The target is a DsrE family protein from Verrucomicrobiaceae.

Target sequence: MQRSVIITRNGMGEGDPKLSLILLEKYLTSSLENDDIKDVYAFYNSGVKAPLENKNIYLLLEQVQSKGAEIYFCGTCLEFYGLAQDVNIGKIACMNDIRTVINNSRADFL

Starting antibody Fv, numbered sequentially along each chain: VH: EVQLVESGGGLVQPGGSLRLSCEASEIEKKPRSMNWVRQAPGKGLEWVSIINILDSTKYADSVKGRFTISRDNSKNTMYLQMNSLRAEDTAVYYCARRHDTEPFAFWGQGTLVTVSS VL: QSVLTQPPSVSAAPGQKVTISCSGSSSNIGAFSVSWYQQLPGTAPKLLIYDNSKRLSGIPDRFSGSKSGTSATLGITGLQTGDEADYYCGTFDVSTRRTVFGGGTKLTVL

Structure prediction before any mutation:
Amino acid sequence: MQRSVIITRNGMGEGDPKLSLILLEKYLTSSLENDDIKDVYAFYNSGVKAPLENKNIYLLLEQVQSKGAEIYFCGTCLEFYGLAQDVNIGKIACMNDIRTVINNSRADFL
Amino acid sequence: EVQLVESGGGLVQPGGSLRLSCEASEIEKKPRSMNWVRQAPGKGLEWVSIINILDSTKYADSVKGRFTISRDNSKNTMYLQMNSLRAEDTAVYYCARRHDTEPFAFWGQGTLVTVSS
Amino acid sequence: QSVLTQPPSVSAAPGQKVTISCSGSSSNIGAFSVSWYQQLPGTAPKLLIYDNSKRLSGIPDRFSGSKSGTSATLGITGLQTGDEADYYCGTFDVSTRRTVFGGGTKLTVL
């Protein structure tokens, strides 16, 4: 079964915004260090801001993609935040693509 | 209020090079995505290039490989290095950027580039 | 040719109404919101409408925008001679990940 990570907010978990971003950075670093890369990483809601506004997270996501992962950014969310022009990695996805990933994978929600 | 001022335009021969500058009127706490948009005489608007907030770049197919966008955030200035210029690159070049979610809310007054023998 | 199609010109008398169309595809107007720009003779473009129908602060309410399917429309009522300008639609194309503009419409107020 395909495995996915779903990033739904600007960082990992709900709480202090700065800490949430630190945790996402550590999550991705640990995933790379332990060769534990999932098939799909999908970003929606404020999650699209994490890699597009934070260089360390962006660079980690490039490494994740180089390991064969697919990266999806919610198009509606990108438009809401004005970040569509900033996407240089992965794919811009519609909600049907996001729904399909969630429904057809073992999804870890961060 | 942000004001954008372009400079560096002029007359250049085909195959030549030119560097355009776009200076913003205020220093911003965070880098902003910045765009070049051009308009050939009597023609419409053509998006040329963007440098995003993480310094990643994109180019229109018509200029890819010949133009390089860059910036120096300490000088609040963006650049467009134009090499191997062609007659079809003749245009007024505008720098422009979004305000929050409003696309291309800020425009400079433009700088004219003429590529002619 | 422009990715977005606009009529080359429109005209009407002072006080009248005009509409300017912008035709695109499912990868641009069908997927992202439309903005409209006014370019007065000898000046830089100026944003009028964003998010399909929202006026930028300071733009009079006689300017309106709408979108249906893969087409968008700029409406101008109560025409004034100062409205003589070129008008451009713009949006984002998700397939190319680039900003695209229409070819422009010259408005003449007779």
């Amino acid at each position: 079964m395909q495995r996915s990570v779903i990033i739904t907010r600007n960082g990992m978990g709900e709480g202090d915004p700065k800490l949430s971003l630190i945790l996402l950075e550590k999550y991705l670093t640990s995933s790379l260090e332990n060769d534990d890369i999932k098939d799909v990483y999908a970003f929606y809601n404020s999650g699209v801001k994490a890699p597009l506004e934070n260089k360390n997270i962006y660079l980690l996501l490039e490494q994740v993609q180089s390991k064969g992962a697919e990266i999806y950014f919610c198009g509606t969310c990108l438009e809401f935040y004005g970040l569509a022009q900033d996407v240089n990695i992965g794919k811009i996805a519609c909600m049907n693509d996001i729904r399909t990933v969630i429904n057809n994978s073992r999804a870890d929600f961060l | 209020e942000v004001q954008l001022v372009e400079s560096g335009g002029g007359l250049v021969q085909p195959g030549g090079s030119l560097r355009l500058s776009c200076e913003a009127s205020e220093i911003e706490k965070k880098p902003r995505s910045m765009n070049w948009v051009r308009q050939a005489p009597g023609k419409g608007l053509e998006w040329v290039s963007i440098i995003n907030i993480l310094d990643s770049t994109k180019y229109a197919d018509s200029v890819k490989g010949r133009f390089t966008i860059s910036r120096d955030n300490s000088k609040n200035t963006m650049y467009l290095q134009m090499n191997s210029l062609r007659a079809e690159d003749t245009a007024v070049y505008y720098c422009a950027r979004r305000h929050d979610t409003e696309p291309f809310a800020f425009w400079g007054q433009g700088t004219l580039v003429t590529v002619s023998s | 040719q422009s990715v977005l199609t606009q009529p080359p010109s429109v005209s009407a008398a002072p006080g009248q109404k005009v509409t300017i169309s912008c035709s695109g595809s499912s990868s641009n107007i069908g997927a992202f919101s439309v903005s409209w720009y006014q370019q007065l003779p000898g000046t830089a473009p100026k944003l009028l409408i964003y998010d399909n129908s929202k006026r930028l602060s300071g733009i009079p309410d006689r300017f309106s925008g709408s979108k249906s399917g893969t087409s968008a429309t700029l409406g101008i009522t109560g025409l004034q001679t100062g409205d003589e300008a070129d008008y451009y639609c713009g949006t984002f194309d998700v397939s190319t990940r680039r900003t695209v503009f229409g070819g422009g419409t010259k408005l003449t107020v007779l």

Every structure and every effect on binding described here was predicted by computation rather than measured.

The first step combined heavy-chain E102N with light-chain R98K and left predicted affinity about the same. Neither position made steady contact with the target, before or after. A hydrogen bond from light-chain T99 to target Q85 disappeared at no apparent cost, and the starting design remained the parent.

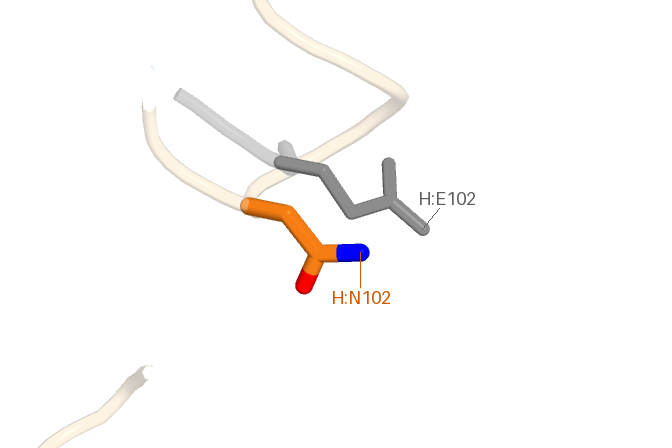
Heavy-chain E102N, with the old side chain gray and the new one orange; target residues, blue in these close-ups, are too distant to appear here. The close-ups each come from a single predicted structure, whose polar contacts are dashed; the description keeps to bonds found in a majority of the models.

With heavy-chain N52Y/L54F and light-chain R97K, the modelled interaction became weaker. In CDR-H2, heavy-chain N52 had hydrogen-bonded to the backbone of target D86; tyrosine lay against target D86, V87 and N88 without that bond. The new phenylalanine lost the leucine's contacts with target L52 and E53 and its backbone bond to target K55. The light-chain lysine preserved a bond to the backbone of target G90, so the trouble probably lay in CDR-H2.

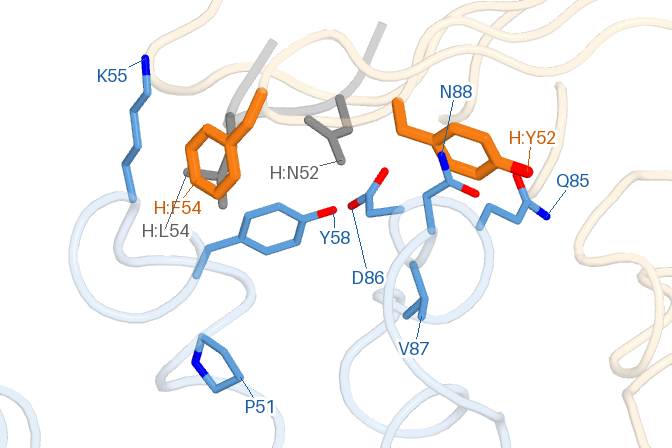
Heavy-chain N52Y/L54F beside target P51, K55, Y58 and Q85 to N88.

Heavy-chain I53Y/T101G with light-chain F32P scored far below the parent. The isoleucine had rested against target E53, the threonine had grazed target F80, and the phenylalanine had covered target E79 and A84. The variant could not be placed reliably, leaving the cause unresolved.

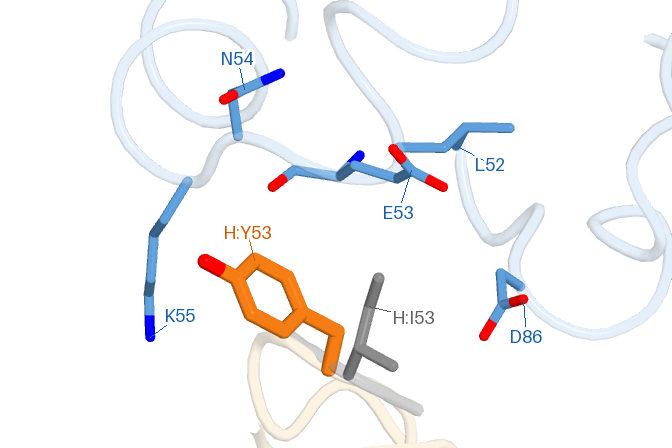
Heavy-chain I53Y, overlaid on the parent's pose, near target L52 to K55 and D86.

Pairing heavy-chain L54F with light-chain F32M made no appreciable difference to predicted affinity. This time the heavy-chain phenylalanine reached the same target residues as leucine, L52 to K55 and Y58, though without the backbone bond. The methionine in CDR-L1 stayed against target E79 but gave up target A84, suggesting that an aromatic ring was dispensable there.

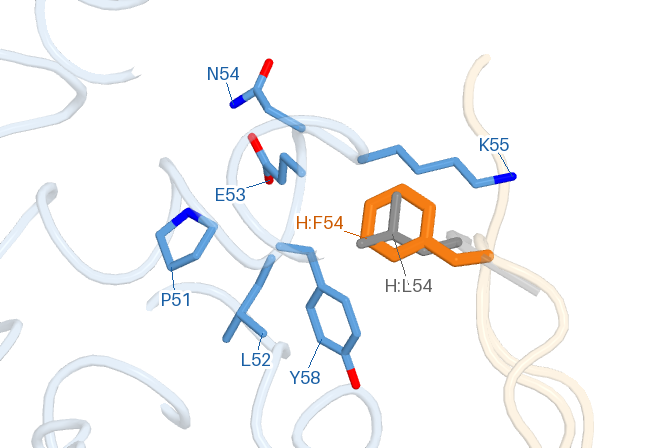
Heavy-chain L54F among target P51 to K55 and Y58.

Heavy-chain S56G/R98P scored level with the parent and was not retained. The serine had only brushed target Y58 and N88, and glycine still brushed the latter. Proline removed the CDR-H3 arginine's contact with target G82. New bonds from heavy-chain I53 to target D86 and from light-chain R97 to target I89 may have compensated.

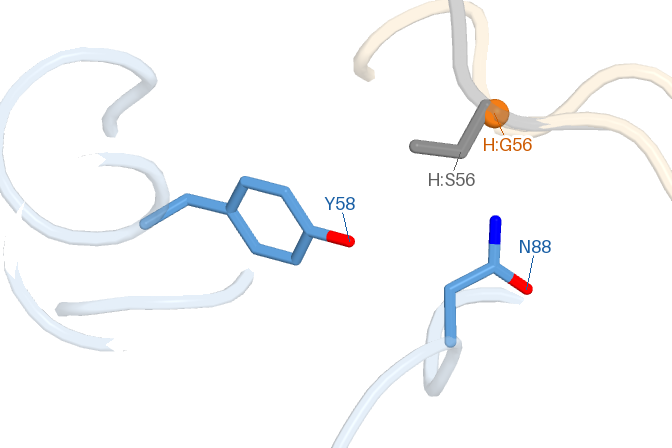
Heavy-chain S56G near target Y58 and N88.

Predicted affinity was much lower for light-chain F32Y/F92R, which yielded no dependable pose. Both phenylalanines had touched target A84, and light-chain F92 in CDR-L3 also lay against target Q85 and I92. Burying a charged arginine on that partly nonpolar patch could be costly, although its effect was not separated from the tyrosine's.

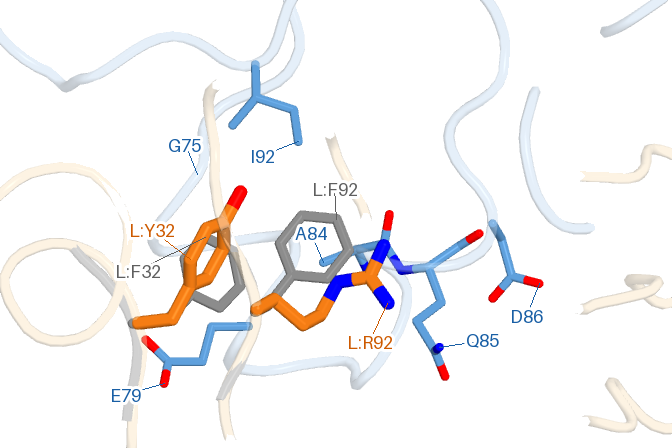
Light-chain F32Y/F92R, overlaid on the parent's pose, near target G75, E79, A84, Q85, D86 and I92.

Heavy-chain N52R/T57W with light-chain F92T weakened the modelled interaction. Arginine exchanged the asparagine's bond to the target D86 backbone for one to target Q85, while heavy-chain K58 lost its own bond there. Tryptophan found no steady partner where threonine had skimmed target N88. The small light-chain threonine scarcely reached target A84 and Q85 and left target I92 behind, so lost packing plausibly contributed.

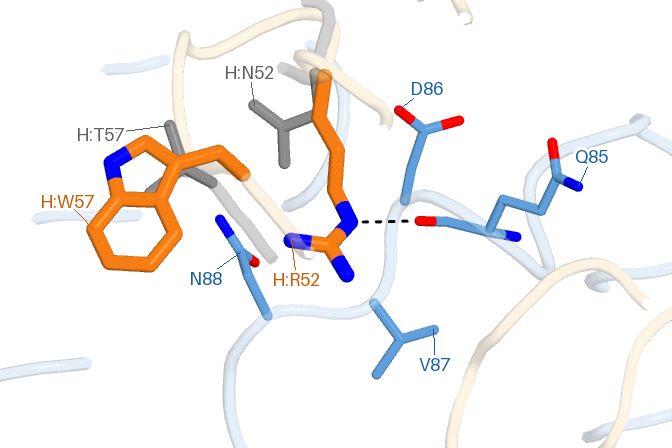
Heavy-chain N52R/T57W alongside target Q85 to N88.

Heavy-chain E102N/A105H with light-chain R97K scored above the parent. Lysine kept the arginine's hydrogen bond to the target G90 backbone and added packing against target V87, perhaps because its slimmer tip fitted that loop more closely. Neither CDR-H3 position had steady target contacts before or after, so the contacts cannot explain any share they had in the gain. All three substitutions passed into the new parent.

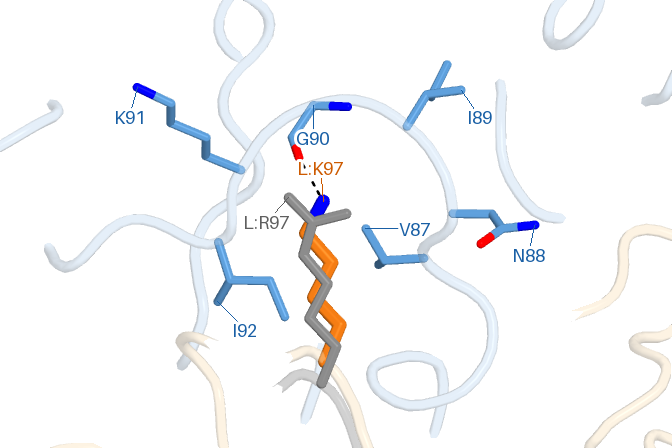
Light-chain R97K beside target V87 to I92.

Next came heavy-chain L54V with light-chain F32M, and predicted affinity was higher. Valine let go of target L52 but held target E53, N54, K55 and Y58. Around it, heavy-chain I53 gained packing and a backbone bond with target D86, and heavy-chain D55 formed a salt bridge with target K55. The shorter side chain may have let CDR-H2 settle closer.

Methionine again touched only target E79, and a repulsive approach between light-chain D51 and that glutamate vanished. F32M had been neutral alongside heavy-chain L54F, which hints that valine mattered, although the parents differed. Both substitutions were carried forward.

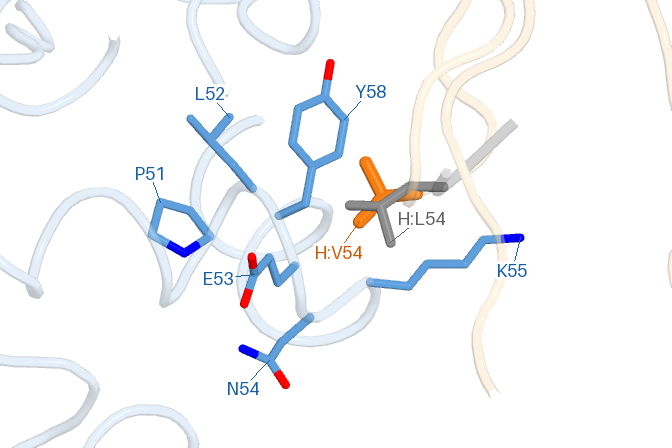
Heavy-chain L54V among target P51 to K55 and Y58.

The modelled interaction was far weaker with heavy-chain N52Y/V54F. Tyrosine again traded the bond to the target D86 backbone for packing along target D86 to N88, while phenylalanine gained target L52 and lost target E53. Heavy-chain I53 also lost its bond to target D86. A new salt bridge from heavy-chain K30 to target E53 did not make up for what looked like a crowded loop.

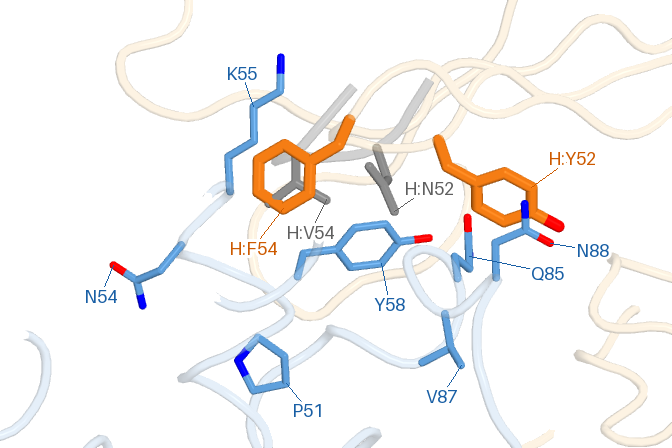
Heavy-chain N52Y/V54F near target P51, N54, K55, Y58, Q85, V87 and N88.

Heavy-chain R98Y with light-chain M32K/K97W scored far below the parent and gave no trustworthy pose. In this parent the arginine bonded to the target G82 backbone and lay against target Q85, the methionine met target E79, and the lysine held target V87 and G90. Losing two flexible hydrogen-bond donors to bulky rings may have hurt, but no single cause could be assigned.

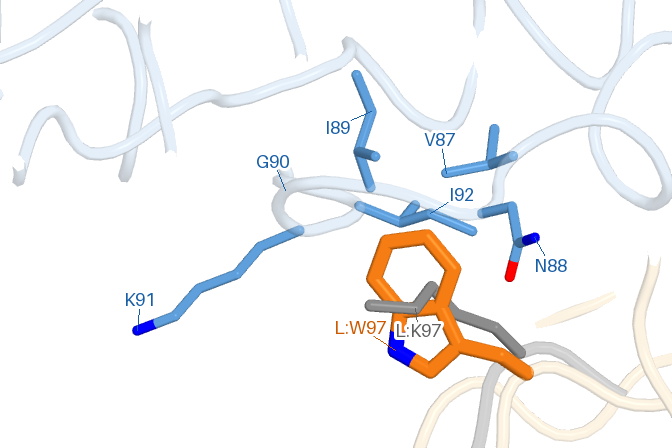
Light-chain K97W beside target V87 to I92.

Heavy-chain N52Y/I53R/V54F lowered predicted affinity sharply. Tyrosine once more lacked the bond to target D86. Arginine made only glancing contact with target E53 and D86, despite their opposite charge, where isoleucine had packed against both. Phenylalanine added target L52, but the heavy-chain D55 salt bridge and a bond from heavy-chain S56 to target Y58 were gone, suggesting that the larger residues had unseated the loop.

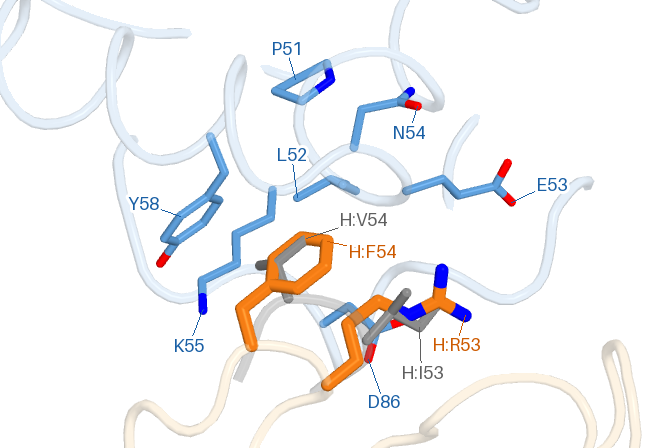
Heavy-chain I53R/V54F near target P51 to K55, Y58 and D86.

For heavy-chain F104L with light-chain A31H/M32R, the modelled interaction was much weaker. The phenylalanine had only grazed target Q85, and the alanine target E79. Arginine in place of methionine might have been expected to pair with that glutamate, but no reliable pose emerged to show such a pairing or explain the loss.

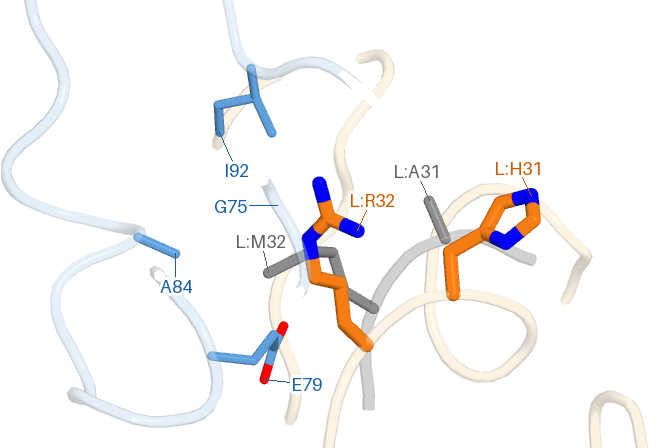
Light-chain A31H/M32R near target G75, E79, A84 and I92.

Heavy-chain N52Y/D55G also scored far below the parent. Tyrosine forfeited the bond to the target D86 backbone, and glycine could not replace the aspartate's salt bridge to target K55. Hydrogen bonds from heavy-chain I53, S56 and T57 to target D86, Y58 and N88, respectively, went too. The polar contacts of this loop seemed to depend on one another.

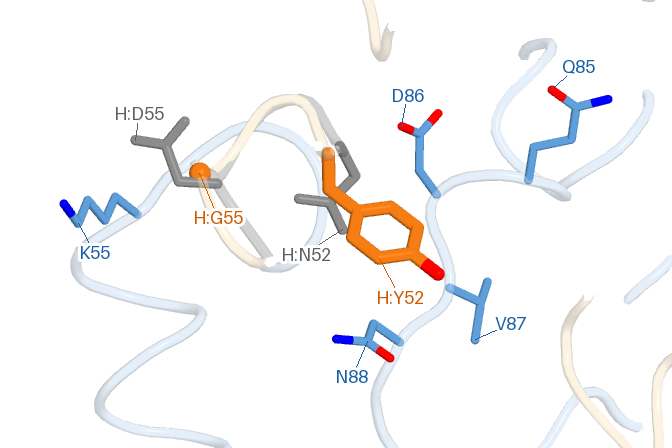
Heavy-chain N52Y/D55G near target K55 and Q85 to N88.

Predicted affinity fell with heavy-chain S33P/T101V and light-chain S33T. Proline in CDR-H1 touched target D86 but had no hydroxyl to continue the serine's hydrogen bond, and heavy-chain I53 lost its bond to the same aspartate. Valine kept target Y81 and added target G82, while the light-chain threonine preserved both bonds to target E79. The poorer bonding around target D86 was the likeliest explanation.

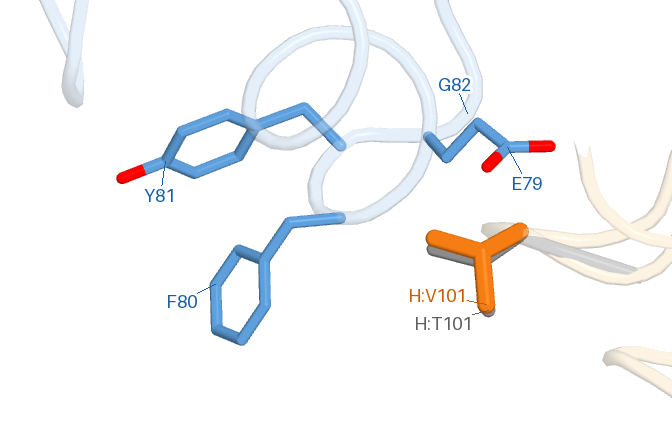
Heavy-chain T101V beside target E79 to G82.

Heavy-chain K30E/V54F gave a weaker modelled interaction. Neither lysine nor glutamate made steady target contact. Phenylalanine added target L52 to the valine's partners, yet heavy-chain I53 came away from target D86 and the heavy-chain D55 salt bridge broke. This reversed the gains that had accompanied valine, pointing to side-chain size, although a longer-range effect of the charge reversal remained possible.

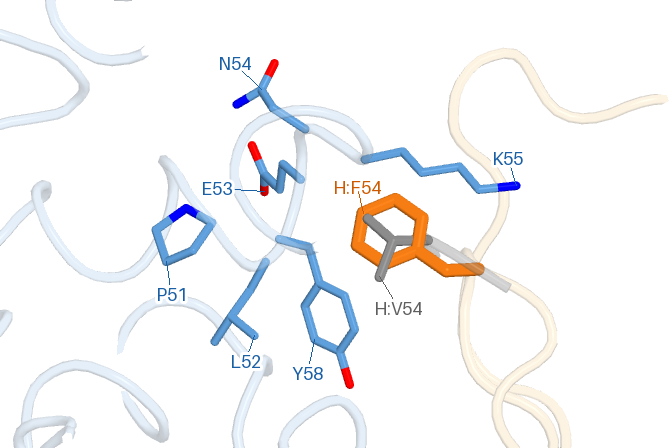
Heavy-chain V54F among target P51 to K55 and Y58.

Combining heavy-chain D55W with light-chain S33Y/K97W left predicted affinity far lower. The replaced residues had supplied the salt bridge to target K55 and hydrogen bonds to target E79 and G90. Large rings were probably poor replacements for these polar contacts, but without a credible pose their effects could not be separated.

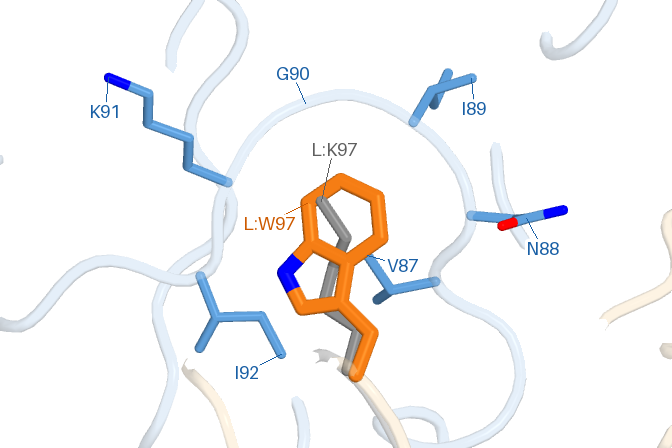
Light-chain K97W next to target V87 to I92.

Heavy-chain S56R/T57A with light-chain K97L scored about even with the parent and was not adopted. Arginine gave up the serine's hydrogen bonds to target Y58 and N88, but lay against both and formed a salt bridge with target E62. Alanine kept the threonine's bond to target N88, which ran through the binder's backbone. Leucine lost the bond to target G90 while keeping target V87 and adding target I92. These exchanges apparently balanced.

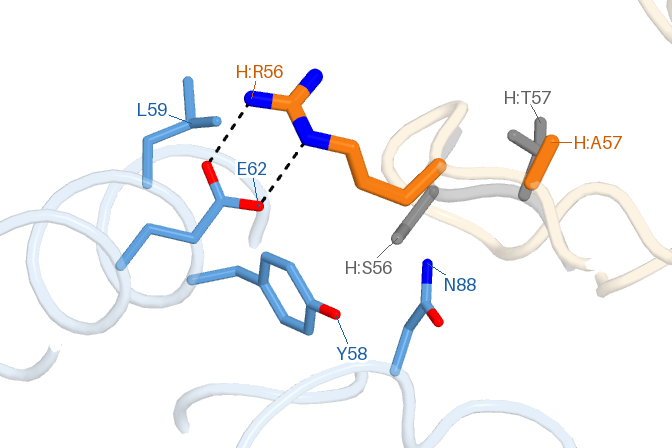
Heavy-chain S56R/T57A near target Y58, L59, E62 and N88.

The best design overall carried heavy-chain L54V/E102N/A105H and light-chain F32M/R97K. It had a confidently modelled interface and a predicted affinity far higher than that of the starting design.

Final sequences: VH: EVQLVESGGGLVQPGGSLRLSCEASEIEKKPRSMNWVRQAPGKGLEWVSIINIVDSTKYADSVKGRFTISRDNSKNTMYLQMNSLRAEDTAVYYCARRHDTNPFHFWGQGTLVTVSS VL: QSVLTQPPSVSAAPGQKVTISCSGSSSNIGAMSVSWYQQLPGTAPKLLIYDNSKRLSGIPDRFSGSKSGTSATLGITGLQTGDEADYYCGTFDVSTKRTVFGGGTKLTVL

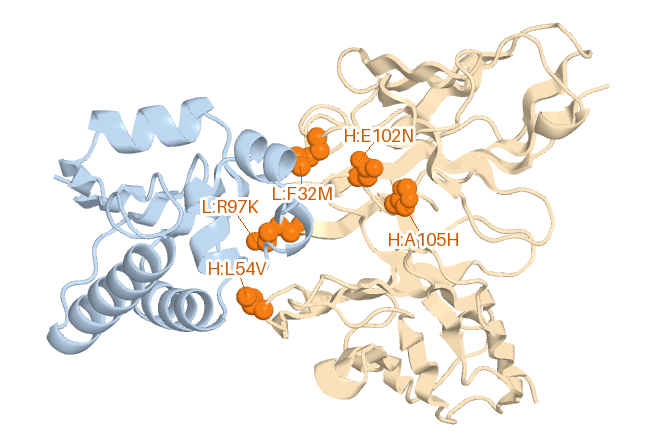
The final complex, with the target pale blue, the binder pale orange and the side chains that differ from the start as orange spheres.

Against this target, the predictions favored a compact CDR-H2 with its hydrogen bonds intact, although no substitution was tested alone. Target D86 was best served by heavy-chain S33, N52 and I53, and target K55 by an acidic side chain at heavy-chain 55. A small aliphatic residue at heavy-chain 54 suited the surface from target E53 to Y58, while heavy-chain 56 and 57 tolerated more variety near target N88.

On the light chain, the predictions favored methionine at 32 and a small hydroxyl-bearing residue at 33 against target E79, phenylalanine at 92 over target A84, Q85 and I92, and lysine or leucine at 97 beside target V87. They argued against tyrosine or arginine at heavy-chain 52, a ring in place of heavy-chain V54, and loss of the hydroxyl at heavy-chain 33. Tryptophan at light-chain 97 and positive charge at light-chain 32 appeared only in variants that scored far below their parent. Extra bulk was generally not rewarded when it came at the expense of the bonds to target D86 and K55.